Tuning a minibinder against a putative bacterial endonuclease

The binder covers a mixed surface on its target, a putative bacterial endonuclease: a strand edge with neighboring hydrophobic side chains, one face of a helix, nearby loops and the C-terminal tail. All structures and binding outcomes here are computed predictions, not laboratory measurements.

Target sequence: MFYVYILFSSSLEKYYVGYTENVSIRLNQHNAGKGNYTSKGVPWILITIVECTSRSSAAQLELKIKKRGIKRYLQDQGLV

Starting binder, 77 residues: QLEEDKEVLREILSALSYREFEKYKEAAKIALRSGNKYAYITKPNGEPYTMSMENFKKAAEEVFKEFDEIFKKLENQ

The two are predicted to dock like this:
Amino acid sequence: MFYVYILFSSSLEKYYVGYTENVSIRLNQHNAGKGNYTSKGVPWILITIVECTSRSSAAQLELKIKKRGIKRYLQDQGLV
Amino acid sequence: QLEEDKEVLREILSALSYREFEKYKEAAKIALRSGNKYAYITKPNGEPYTMSMENFKKAAEEVFKEFDEIFKKLENQ
């Protein structure tokens, strides 16, 4: 099972989208500060997740969200 | 467990400016509407923290009020 996830950083005022098999593990990697977003992006909060049956479908959905714009996608879903 | 959930949220919010706090509240409301069973957040040290969405709602209702009052008092100084 794969998950497309959207995070928000209140300190950066930015959304992030990715996909993973395990949301908790991926969030820990994001927040460690060593590989990507610095301590400046903490705190992150998970906005939403979407279950996908395959890695391919998760990657396609992530790309769709990136092309649309994360905030616009959330508006389409009635979340913003 | 709910009391621990509240303390984690207090820890997070205590590190925020007023603008960051307002944005955090906005994002939390979106997360609450998402239908997710769990809230996934990060502590100030970067460590992930998970609570049920039910507990997140209860904790946020109390703790956001506390910080609304804290920031209101600071504005009046």

The binder's first strand pairs with target Trp44 and Leu46, while its second helix lies across target Phe8 and reaches the tail. Every mutation is in the binder, and each mutant is built on and compared with the reference, the best design so far.

1. Binder Tyr40 pairs backbones with target Leu46 and rests against Val23, Leu27 and Leu46; binder Ala59, in the third helix, has no steady contact. How does Y40T with A59V compare with the reference? Result: it probably matches it, and the reference stays. Thr40 keeps only its Leu46 contacts, and Val59 stays out of the interface. Binder Thr42 gains target Leu27 and Trp44, and binder Pro48 gains target Ser24, perhaps offsetting the lost ring.

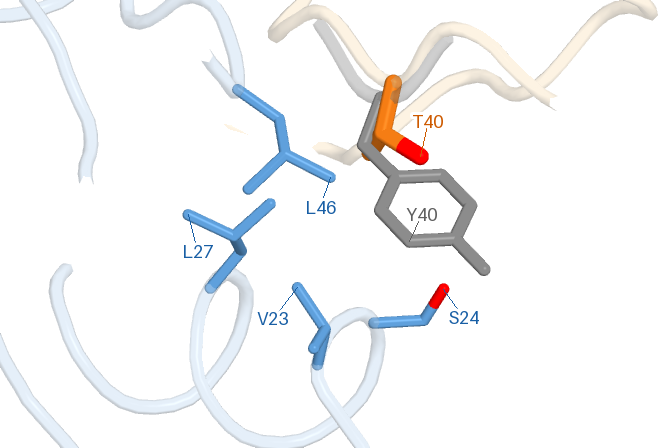
Y40T near target Val23, Ser24, Leu27 and Leu46, with the old side chain gray, the new one orange and target residues blue. Dashes in these pictures mark polar contacts in a single prediction; the discussion ignores those that don't recur across predictions.

2. Binder Arg33, in the second helix, leans on target Leu79 and hydrogen-bonds to its backbone. Does R33V strengthen the hold? Result: no, predicted binding weakens. The mutant has no reliable placement. Valine's short side chain cannot donate that bond, which may release the tail.

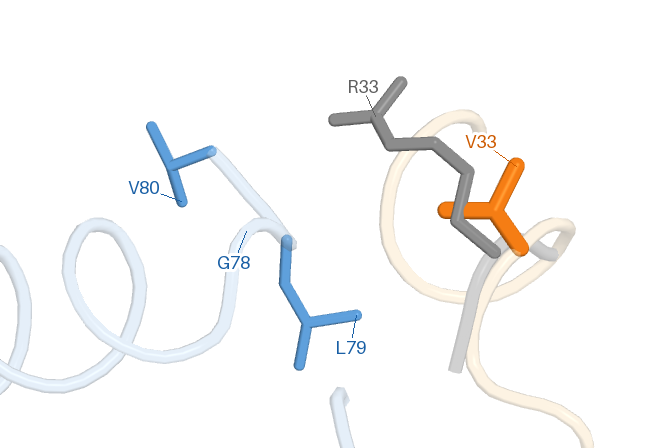
R33V beside target Gly78, Leu79 and Val80.

3. Binder Lys23, in the second helix, lies against target Phe8, Ser10 and Glu13; binder Lys43, in the first strand, grazes target Val42. Does K23S with K43R compromise recognition? Result: yes, predicted recognition suffers. The pose is uncertain. Serine may be too short to cover Phe8, though either mutation could be responsible.

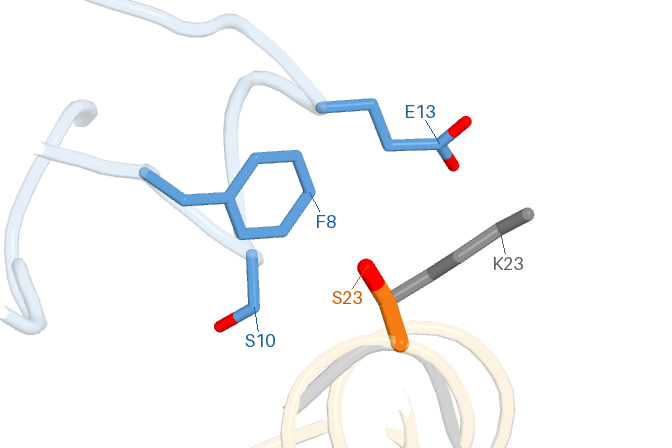
K23S, laid onto the earlier design's pose, near target Phe8, Ser10 and Glu13.

4. In the binder's second helix, Glu20 touches target Ser11 and Arg33 holds target Leu79. Does E20Y with R33F send binding up, down or leave it flat? Result: sharply down, in the prediction. No dependable pose emerges. Phenylalanine, like valine, forfeits arginine's hydrogen bond, and Tyr20 may also crowd the target loop.

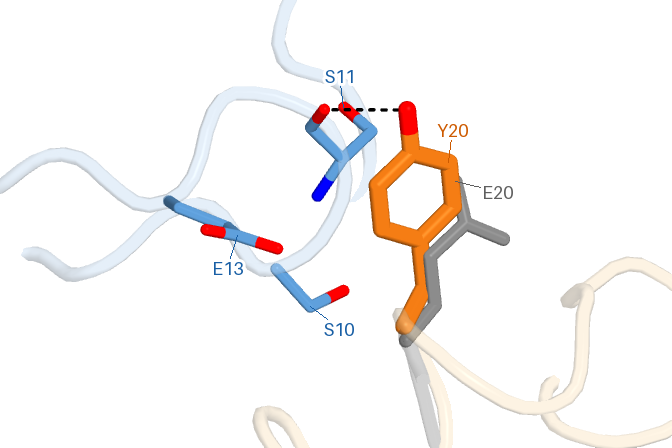
E20Y beside target Ser10, Ser11 and Glu13.

5. On the same helix, Ala27 meets target Phe8 and Ser34 meets target Thr48. How does A27S with S34T fare? Result: it probably underperforms the reference. The new contacts are unresolved. A hydroxyl may be unwelcome against Phe8, or branched threonine may strain the helix.

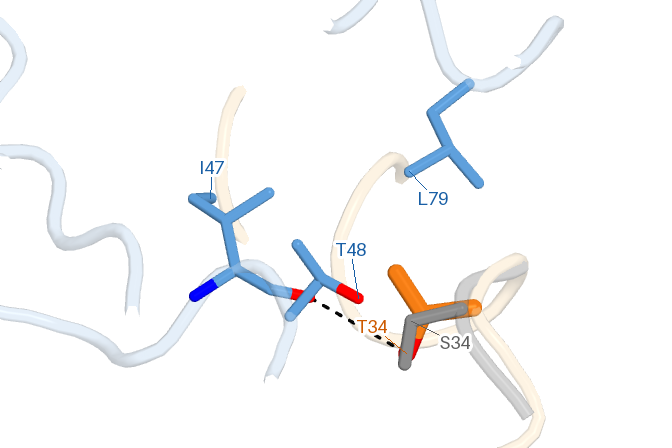
S34T near target Ile47, Thr48 and Leu79.

6. Binder Lys23 covers target Phe8, Ser10 and Glu13, while binder loop residue Asn36 skims target Leu46 through Ile49. Does K23S with N36Q tighten the grip? Result: no, modelled binding is weaker. Placement is again unclear. Two setbacks sharing Ser23 cast suspicion on it without isolating it.

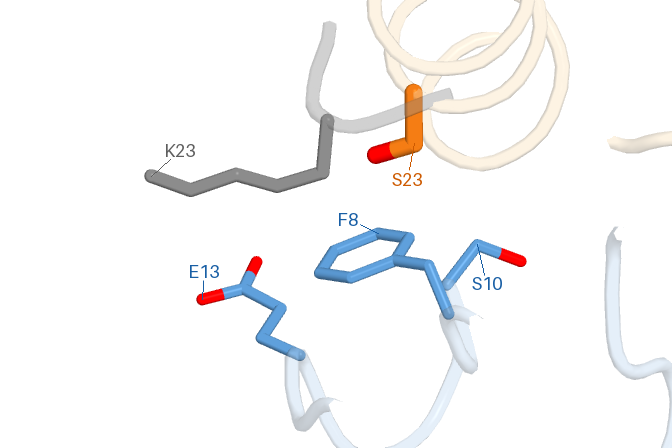
K23S beside target Phe8, Ser10 and Glu13.

7. Binder Tyr40 spans target Val23, Leu27 and Leu46; binder Thr50, in the second strand, brushes target Ser24. Does Y40N with T50S impair recognition? Result: yes, it is predicted to. No trustworthy pose results. Asparagine may suit this hydrophobic patch less than tyrosine or threonine, which both offer more nonpolar surface, but T50S could contribute.

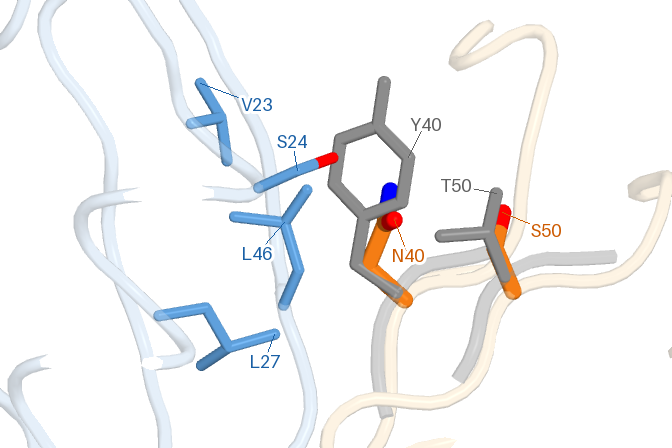
Y40N and T50S with target Val23, Ser24, Leu27 and Leu46.

8. Binder Lys23 contacts target Phe8, Ser10 and Glu13; binder Thr42 touches target Asn31 and bonds to the Trp44 backbone through both backbone and side chain. Is binding up, down or flat with K23T and T42A? Result: predicted flat, so neither is kept. Thr23 still reaches Phe8 and Glu13, perhaps helped by the methyl that serine lacks. Ala42 retains the backbone pairing, and both it and binder Pro48 now rest on Trp44.

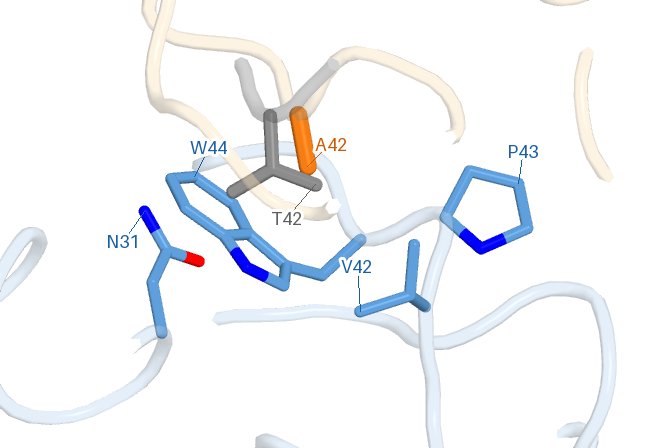
T42A near target Asn31, Val42, Pro43 and Trp44.

9. Binder Lys43 just reaches target Val42, and binder Pro48, in the second strand, sits on target Asn28. How does K43T with P48A measure up? Result: it probably outperforms the reference by far, and replaces it. Thr43 remains peripheral, while Ala48 nestles against target Ser24 and Leu27 and makes a backbone hydrogen bond to Asn28. Binder Thr42 shifts its packing from target Asn31 to Trp44. Replacing proline frees a backbone NH, a plausible explanation, although the mutations are not tested separately.

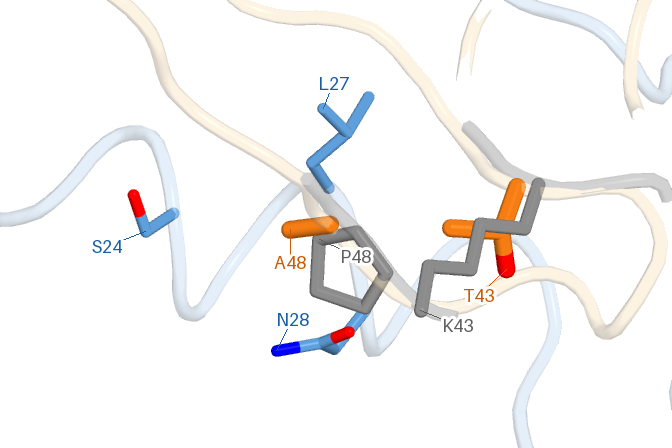
P48A and K43T with target Ser24, Leu27 and Asn28.

10. Binder Leu16, in a loop, rests on target Pro43. Does L16Y strengthen binding? Result: no, computed binding is far weaker. The mutant finds no convincing pose. Tyrosine may fit poorly here, perhaps burying its hydroxyl without a partner.

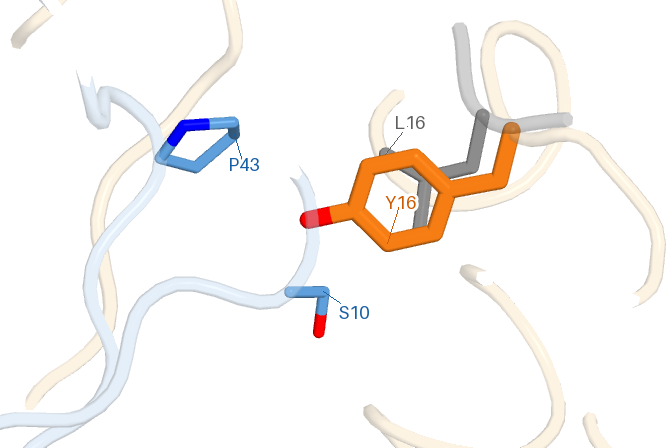
L16Y beside target Ser10 and Pro43.

11. Binder Thr50 makes only glancing contact with target Ser24. Does T50N compromise recognition? Result: no, predicted recognition is about the same, and the reference stays. Asn50 is equally marginal, so this polar swap probably has little to disturb.

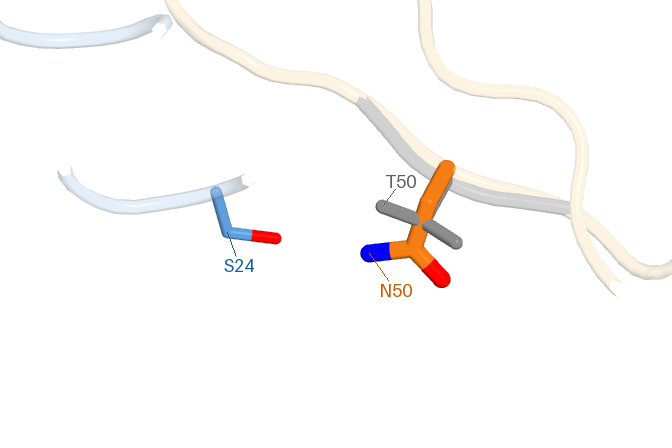
T50N near target Ser24.

12. Binder Thr42 now lies against target Leu27 and Trp44, with both bonds to the Trp44 backbone. Up, down or flat: what does T42A do alone? Result: predicted binding goes far down. Ala42 touches target Asn31 and Pro43 instead, both bonds vanish, and binder Tyr24 loses Pro43. Since mutant 8 tolerates alanine, the need for threonine seems to depend on context; Pro48 may have supplied support that is now absent.

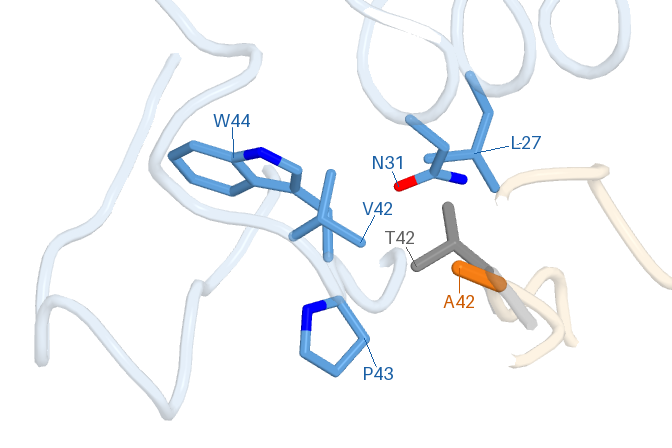
T42A among target Leu27, Asn31, Val42, Pro43 and Trp44.

13. Binder Met53, in the third helix, has no lasting target contact. How does M53A compare? Result: it probably outperforms the reference, and is carried forward. Ala53 also stays off the target, but binder Ser34 and Asn36 gain hydrogen bonds to the target Ile47 backbone. Ser34 also meets target Leu79, while binder Ile30 loses Ile47. The effect looks indirect, perhaps a resettling of the fold.

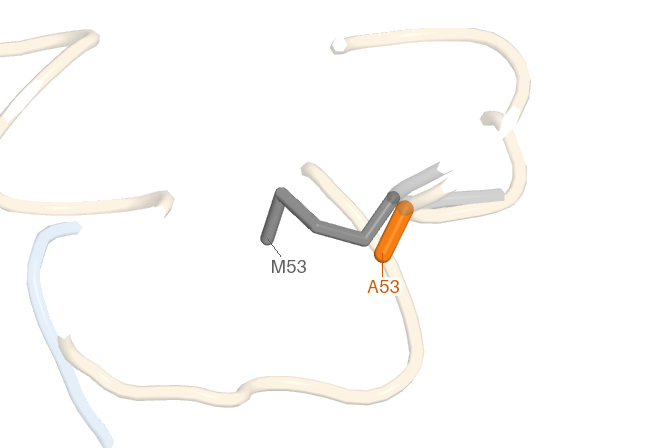
M53A, with no target residue close enough to draw.

14. Binder Ala27 faces target Phe8, and binder Gly46, in the second strand, bonds through its backbone to target Asn31. Does A27I with G46Y improve the hold? Result: no, binding is expected to be much weaker. The arrangement is uncertain. Both mutations add bulk where there may be little room.

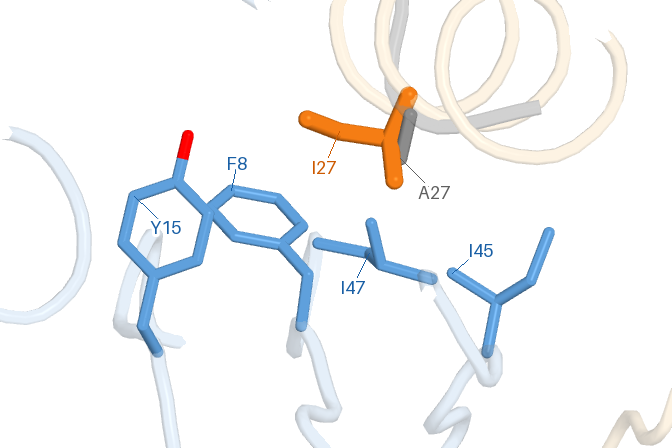
A27I near target Phe8, Tyr15, Ile45 and Ile47.

15. Binder Ala27 touches target Phe8, and binder Phe56, in the third helix, touches target Ile45. Does A27I with F56W harm recognition? Result: yes, severely, in the model. Ile27 reaches target Phe8, Ile45 and Ile47, and binder Tyr40 gains target Ile49, but Trp56 has no steady contact. Extra contacts need not mean a better fit: either larger residue may distort the packing.

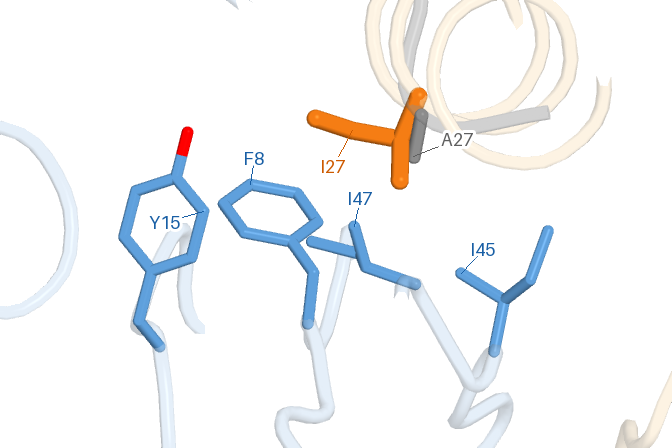
A27I with target Phe8, Tyr15, Ile45 and Ile47.

16. Binder Ile12, in the first helix, leans on target Pro43; binder Thr42 contacts target Leu27 and bonds to Trp44. Is binding up, down or flat with I12Y and T42V? Result: steeply down, as computed. No pose is reliable. Valine mimics threonine's shape without its bonding hydroxyl, and Tyr12 may crowd Pro43; either could matter.

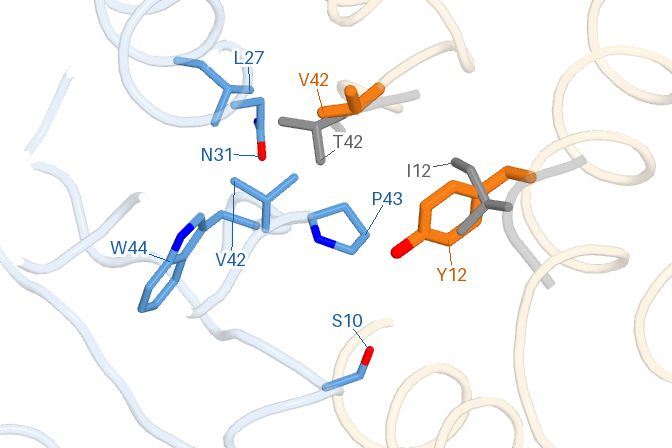
T42V and I12Y with target Ser10, Leu27, Asn31, Pro43 and Trp44.

17. Binder Gly46 bonds to target Asn31, and its neighbor Glu47 skims target Asn28 and Asn31. How does G46H with E47S fare? Result: it probably falls short of the reference. His46 keeps the backbone bond and Ser47 stays marginal, but binder Ala48 loses target Ser24. Together with mutant 14, this suggests a backbone shape that prefers glycine, though neither mutant isolates it.

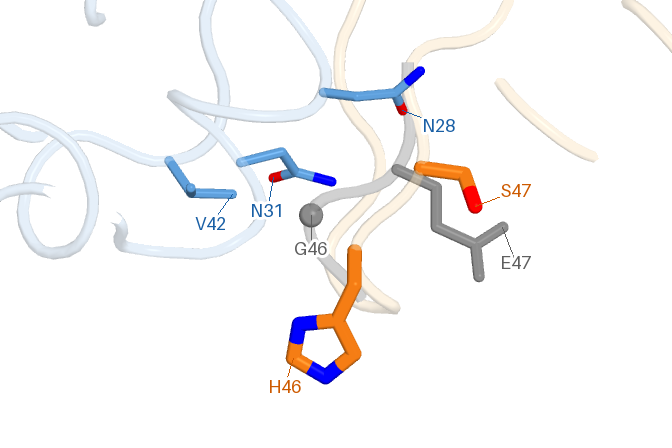
G46H and E47S near target Asn28, Asn31 and Val42.

18. Binder Leu16 sits on target Pro43, while binder Tyr18, in the second helix, has no steady contact. Does L16F with Y18K strengthen binding? Result: yes, predicted binding improves, and both are kept. Phe16 covers target Ser10 and Pro43; Lys18 stays off the target. Binder Glu20 and Tyr24 gain backbone hydrogen bonds to Ser10, with Glu20 also pressing against it and Tyr24 leaving Pro43. Tyrosine's problem in mutant 10 may therefore be its hydroxyl rather than its ring, although Y18K could share the credit.

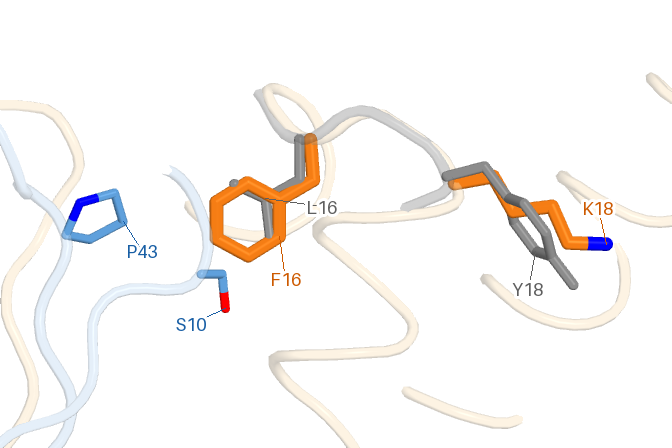
L16F and Y18K with target Ser10 and Pro43.

The best design is mutant 18, which carries L16F, Y18K, K43T, P48A and M53A and is predicted to bind far better than the start.

Final binder: QLEEDKEVLREILSAFSKREFEKYKEAAKIALRSGNKYAYITTPNGEAYTMSAENFKKAAEEVFKEFDEIFKKLENQ

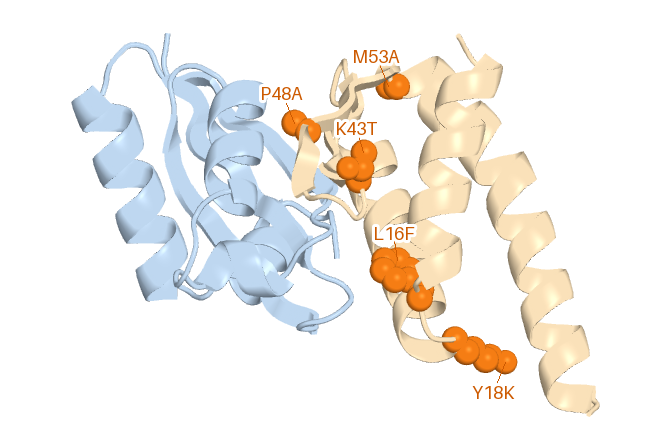
The final complex, with the target pale blue, the binder pale orange and side chains that differ from the start as orange spheres.

The predictions favor a binder strand paired with target Trp44 and Leu46, with some nonpolar surface at binder position 40 and, once Thr43 and Ala48 are present, threonine at 42. Against the target helix they favor small binder residues with backbone groups free to bond, Gly46 and Ala48, the latter tested only with Thr43. Around target Pro43 they favor hydrophobic Ile12 and Phe16, the latter tested only with Lys18. Over target Phe8 they favor small Ala27 and lysine or threonine at 23, and toward target Ile47 and the tail, hydrogen-bonding Arg33, Ser34 and Asn36. Away from the interface, alanine is preferred to methionine at 53.

The predictions disfavor binder Tyr16, Val33 and, in the later background, Ala42. Paired mutations also argue, less firmly, against Ser23, Asn40 and added bulk at binder positions 27 and 46.